Biochemist: The target is a DUF503 domain-containing protein from Chloroflexota: MIVSVCKLFLILPSRSLKDKRRIVRSLTEKAASRFRISVSEVDSNDVPAAAVIGMSSVSSESRHANSIIDRAIEFIQAERPDIEMMDVERETLTGF

The starting minibinder is: QSEEERERRRRRLRKFLERLQKIIQKLLKKLSKVTSPEERRRIIRRLKKAYKIATEVAELLEQ

Predicted structure:
């Protein structure tokens, strides 16, 4: 069993925590639905303009698991070009 | 109660600053190695946003 995981550090155009929550919910729901993967805000904070989003995909093959995460990242960038993706941390978990 | 909530908020903000500082260090390392003018502009844009956010967090910590 292969698990591909990532954390995305995002700068958002939101000026309030309410705006941030709305943007993050929209992104996470769309990415989860589109790619059928786990997507959630992680490392929550009180900074209106910043969020961390975690994603994971499960597959029998590393190439497939990583490819889904790659496409989800591209989807987020295409869906919201007004968001700056400041950092991407990735790991492929094997040996399960 | 209210004091505990303020302390939890400050702890989250400090943890966020630690992560932001690590991102700034990564960007500074990339900047020292970059040769493409387009990539240089992107790195500088991200650094400017990171510093702006750091200022916002400092203001929140004073509250």
């Amino acid at each position: 069993m292969i698990v591909s995981v990532c954390k995305l550090f995002l700068i958002l155009p939101s000026r309030s925590l309410k705006d941030k929550r709305r943007i993050v919910r929209s992104l996470t729901e769309k990415a989860a639905s589109r790619f059928r993967i786990s997507v959630s805000e992680v490392d929550s904070n009180d900074v209106p303009a910043a969020a961390v989003i975690g994603m994971s995909s499960v597959s029998s093959e590393s190439r497939h698991a990583n490819s889904i995460i790659d496409r989800a990242i591209e989807f987020i960038q295409a869906e919201r070009p007004d968001i700056e993706m400041m950092d991407v941390e990735r790991e492929t978990l094997t040996g399960f | 109660q209210s004091e505990e909530e303020r302390e939890r908020r400050r702890r989250r903000l400090r943890k966020f600053l630690e992560r932001l500082q690590k991102i700034i260090q990564k960007l500074l390392k990339k900047l020292s190695k970059v040769t493409s003018p387009e990539e240089r502009r992107r790195i500088i844009r991200r650094l400017k946003k990171a510093y702006k956010i750091a200022t916002e967090v400092a203001e929140l910590l004073e509250q």

Every structure here is modelled, and every effect on binding is predicted rather than measured.

Does Val57Ile in the binder improve complementarity with the target?

Structural biologist: No, predicted binding is essentially unchanged. Either side chain in helix 2 rests against target Val47. Binder Ile53 now reaches Val47 too, without evident benefit, so the starting design remains our baseline.

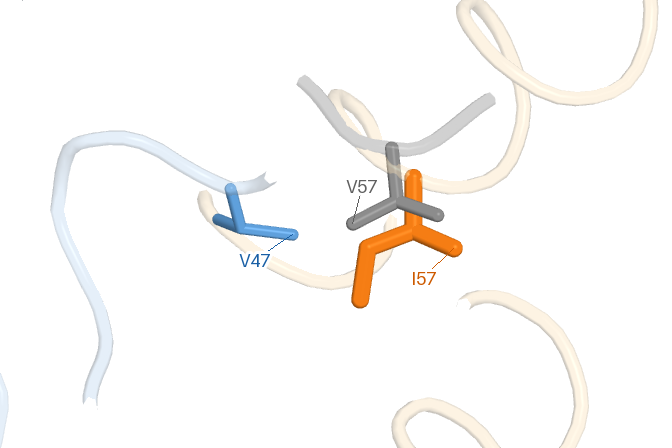
Val57Ile beside target Val47, with the old side chain gray, the new one orange and the target blue. Throughout, dashed lines are the polar contacts of just the one model drawn; the text goes by what most predictions agree on, which may be fewer bonds.

Biochemist: Does Leu20Arg + Ala50Tyr sacrifice binding strength?

Structural biologist: Yes, predicted strength falls sharply. Binder Leu20 lay against target Phe9, and binder Ala50 grazed target Met86. The mutant cannot be placed reliably, so its contacts are unknown. Added charge or bulk may disrupt this nonpolar patch, but neither change can be blamed alone.

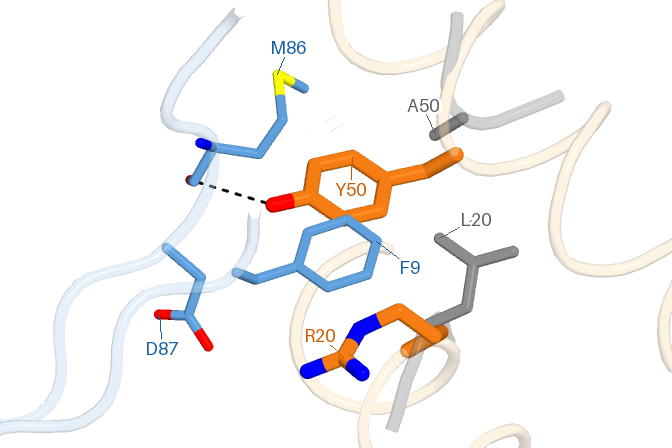
Leu20Arg + Ala50Tyr with target Phe9, Met86 and Asp87.

Biochemist: Would you call Arg45Tyr + Arg46Pro beneficial, detrimental or neutral?

Structural biologist: Detrimental, by prediction. Both arginines formed salt bridges with target Glu84, and Arg46 also leaned on target Met86. Tyrosine still meets Glu84 and proline just brushes it, but neither complements its charge. Proline may also distort helix 2.

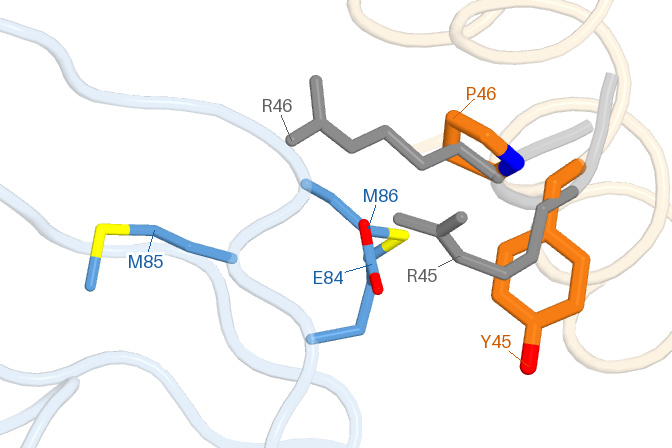
Arg45Tyr + Arg46Pro with target Glu84, Met85 and Met86.

Biochemist: Gain, loss or no change from Phe16His?

Structural biologist: A predicted loss. Phe16, in helix 1, nestles among target Phe9, Asn45, Val47 and Ala50. Histidine keeps all but Phe9, and its polar ring probably suits this largely hydrophobic surface less well. A new salt bridge from binder Lys15 to target Asp43 does not compensate.

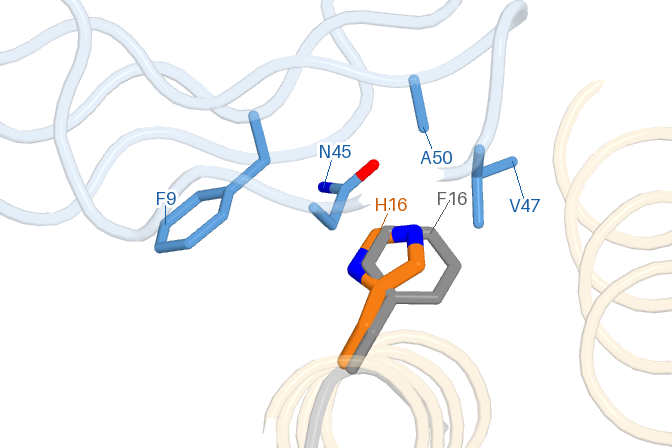
Phe16His with target Phe9, Asn45, Val47 and Ala50.

Biochemist: Would Leu60His compromise the binder's hold?

Structural biologist: Unlikely; the modelled hold stays about the same. Leu60, near the end of helix 2, only skims target Asp46, and histidine finds no lasting partner, so there seems little to lose. The baseline stands.

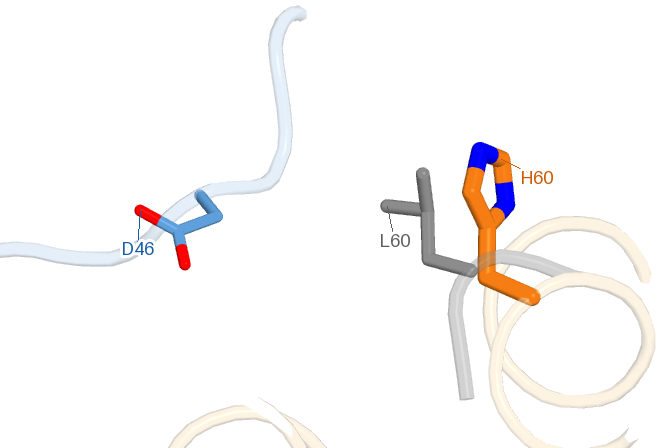
Leu60His with target Asp46.

Biochemist: Does the Glu56Ile mutant lose affinity?

Structural biologist: No, predicted affinity is preserved. Glu56 in helix 2 sits at the fringe of target Val47, Pro48 and Ala49. Isoleucine makes no persistent contact with that loop despite being hydrophobic, and is not kept.

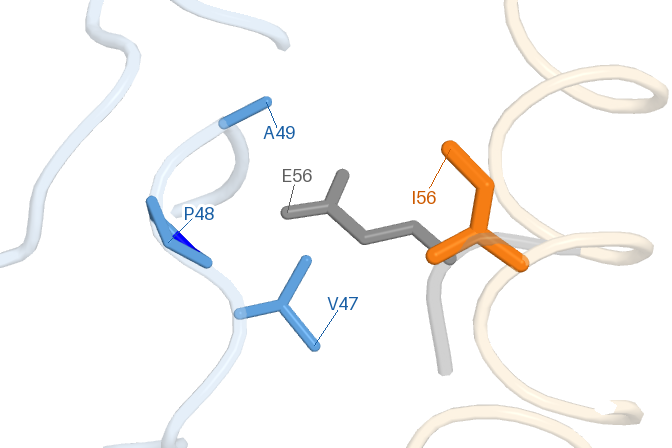
Glu56Ile with target Val47, Pro48 and Ala49.

Biochemist: Does Arg19Trp + Ala50Met make the interface more complementary?

Structural biologist: No, computed binding worsens. Arg19 touched target Phe9 and formed salt bridges with Asp43 and Glu89. Tryptophan instead lies against target Lys7, Val52 and Glu89, hydrogen bonding to Asp87 and Glu89. Methionine reaches target Phe9, Ile11 and Met86, where alanine hardly met Met86.

Meanwhile, binder Lys49 stops packing against target Glu84, and binder Val57 leaves target Val47. The larger side chains may shift how the helices sit, so new contacts need not mean a better fit.

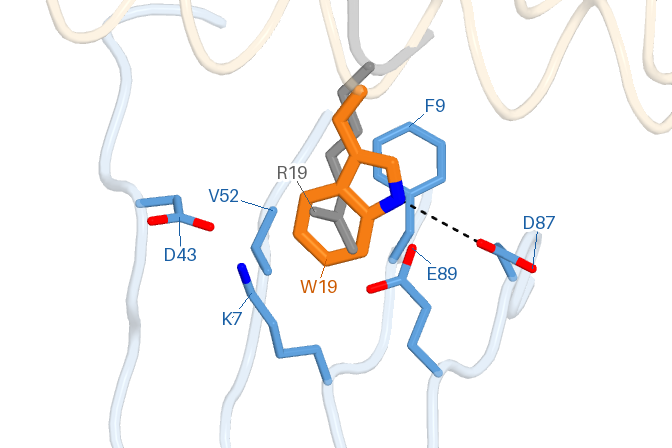
Arg19Trp with target Lys7, Phe9, Asp43, Val52, Asp87 and Glu89.

Biochemist: Does Arg19Lys + Lys26Tyr cost binding strength?

Structural biologist: No, strength is expected to hold, leaving the baseline in place. Lys19 keeps arginine's contacts with target Phe9 and Glu89 and trades the Asp43 salt bridge for one with Asp87. Further along helix 1, Tyr26 gives up lysine's bridge to Asp87, while binder Lys15 picks up Asp43. The same target acids still have partners, which may explain the even result.

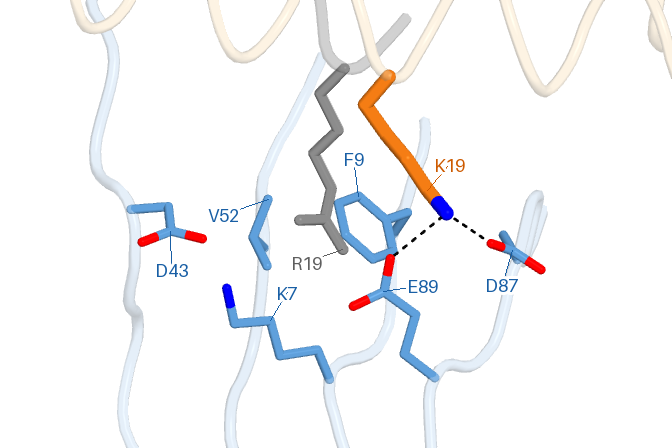
Arg19Lys with target Lys7, Phe9, Asp43, Val52, Asp87 and Glu89.

Biochemist: Choose one label for Phe16Leu: beneficial, detrimental or neutral.

Structural biologist: Beneficial in the predictions, and this mutant becomes the baseline. Leucine keeps phenylalanine's target neighbours, Phe9, Asn45, Val47 and Ala50. Binder Lys15 gains a salt bridge with target Asp43, but it did so with histidine too. The likelier explanation is that a compact, fully nonpolar side chain fits here better than either ring.

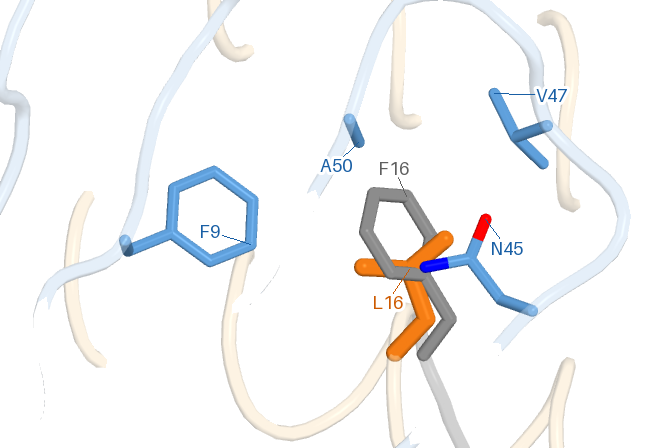
Phe16Leu with target Phe9, Asn45, Val47 and Ala50.

Biochemist: Gain, loss or no change from Leu20Tyr + Val57Thr?

Structural biologist: A predicted gain, and both changes join Phe16Leu in the baseline. Where Leu20 touched target Phe9, tyrosine lies against Ile11 and Met86, nonpolar strand residues that plausibly suit its broad ring. Thr57, like valine, only grazes target Val47.

Elsewhere, binder Arg46 gains a hydrogen bond to the target's Met85 backbone, binder Arg19 pairs with target Asp87, and binder Ile53 meets target Val47, although binder Leu16 loses target Phe9 and Ala50. The contacts point toward tyrosine, but the two changes are not tested separately.

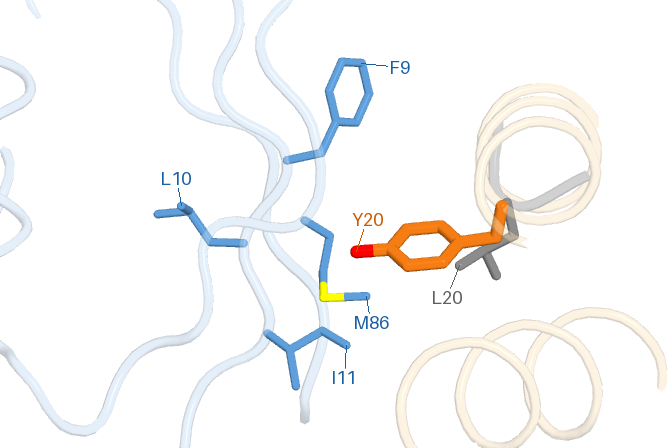
Leu20Tyr with target Phe9, Leu10, Ile11 and Met86.

Biochemist: Would Glu38Lys + Arg46Thr loosen the hold on the target?

Structural biologist: Yes, the modelled hold weakens. Binder position 38 has no stable target contact either way. Thr46 still touches target Met86 and hydrogen bonds to Glu84, but lacks arginine's salt bridge and its bond to the Met85 backbone. Binder Arg45 also loses its bridge to Glu84.

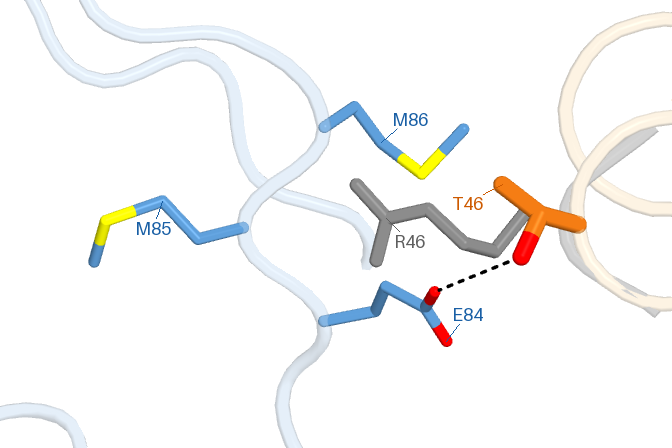
Arg46Thr with target Glu84, Met85 and Met86.

Biochemist: Does the mutant with Arg46Thr alone lose affinity?

Structural biologist: Yes, predicted affinity drops, so this change is harmful without Glu38Lys. Threonine retains only the contact with target Met86, and binder Arg45 again loses its salt bridge. Arginine probably works because its long stem can lie on Met86 while its charged tip reaches polar partners.

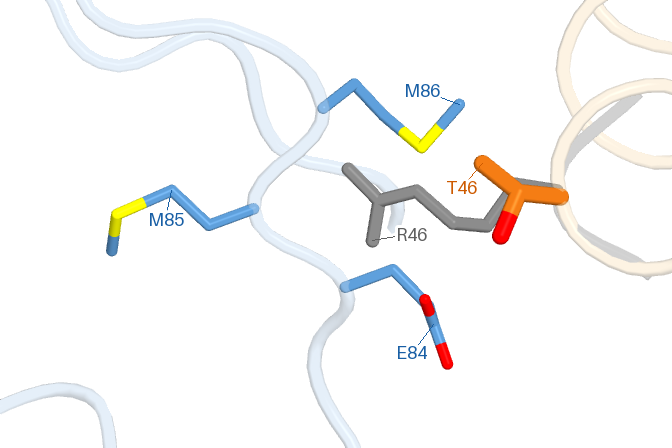
Arg46Thr with target Glu84, Met85 and Met86.

Biochemist: Does Ile23Leu improve the fit to the target?

Structural biologist: No, predicted binding is far worse. Ile23 in helix 1 sits against target Met86 and Asp87, whereas leucine keeps only Met86. That small difference hardly explains so large a loss. Isoleucine's branching close to the backbone may matter for the fit.

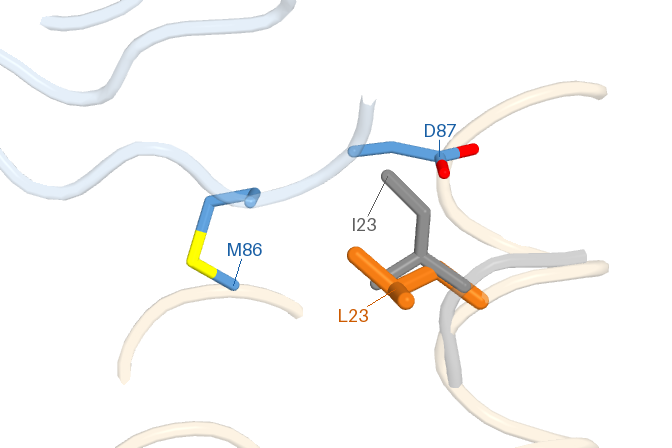
Ile23Leu with target Met86 and Asp87.

Biochemist: Does Leu27Phe sacrifice binding strength?

Structural biologist: No, computed strength is about the same. Both side chains at this helix 1 position scarcely reach target Met86, so the ring seems to add no useful surface. The baseline keeps leucine.

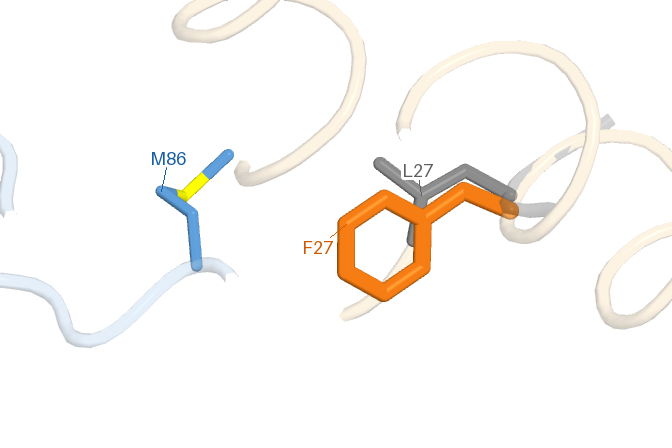
Leu27Phe with target Met86.

Biochemist: Is Arg46Asn + Leu60Gln beneficial, detrimental or neutral?

Structural biologist: Strongly detrimental, by prediction. Asn46 keeps only target Met86; the backbone bond to Met85 goes, as do the salt bridges from binder positions 45 and 46 to Glu84. In this baseline Leu60 rests on target Asp46 and Val47. Glutamine stays on Asp46 and hydrogen bonds to its backbone, but leaves Val47, as does binder Ile53. Weakening both patches together may explain the size of the loss.

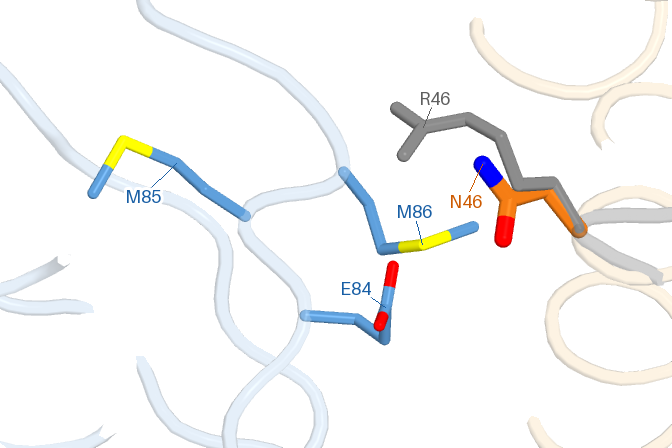
Arg46Asn with target Glu84, Met85 and Met86.

Biochemist: Gain, loss or no change from Arg19Gln?

Structural biologist: No appreciable change is predicted, so arginine stays. Glutamine remains against target Phe9 and replaces the salt bridges to Asp87 and Glu89 with a hydrogen bond to Asp43. Positive charge therefore appears dispensable here.

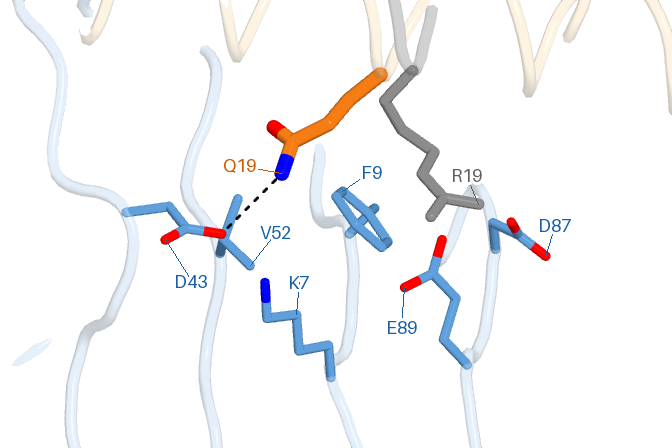
Arg19Gln with target Lys7, Phe9, Asp43, Val52, Asp87 and Glu89.

Biochemist: Which design comes out best overall?

Structural biologist: The one carrying Phe16Leu + Leu20Tyr + Val57Thr. It is predicted to bind far better than the start, with a confidently modelled interface: QSEEERERRRRRLRKLLERYQKIIQKLLKKLSKVTSPEERRRIIRRLKKAYKIATETAELLEQ

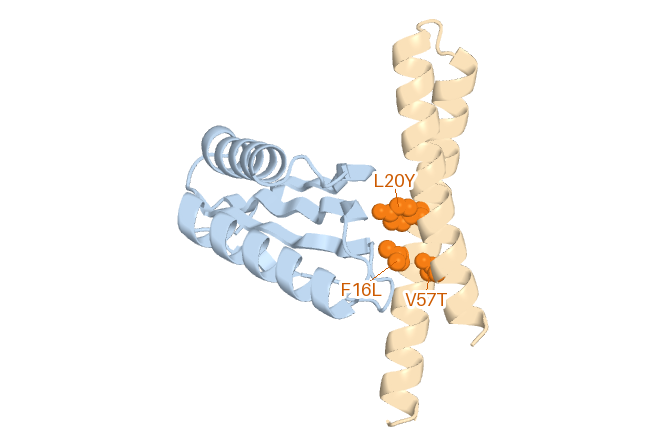
The final complex, with the target pale blue, the binder pale orange and the side chains from Phe16Leu + Leu20Tyr + Val57Thr as orange spheres.

Biochemist: What does this target want from a binder?

Structural biologist: The predictions favor closely fitted hydrophobic side chains bordered by positive charges. In helix 1, that means leucine at 16 against target Asn45 and Val47, and isoleucine at 23 against target Met86 and Asp87. Tyrosine at 20 covers target Ile11 and Met86, though its benefit is seen only together with Thr57.

In helix 2, they favor arginine at 46, which engages target Glu84, Met86 and the Met85 backbone. Binder Arg45 and Lys49 also pair with Glu84, while binder Ile53 and Leu60 cover the target's loop around Val47. Binder positions 27, 56 and 57 tolerate the changes tried, and 19 accepts flexible polar residues.

The predictions argue against histidine at 16, leucine at 23 and shorter replacements for Arg46. They also disfavor Leu20Arg + Ala50Tyr and Arg19Trp + Ala50Met. Both pairs enlarge binder Ala50, so keeping it small is prudent, although its own role is not isolated.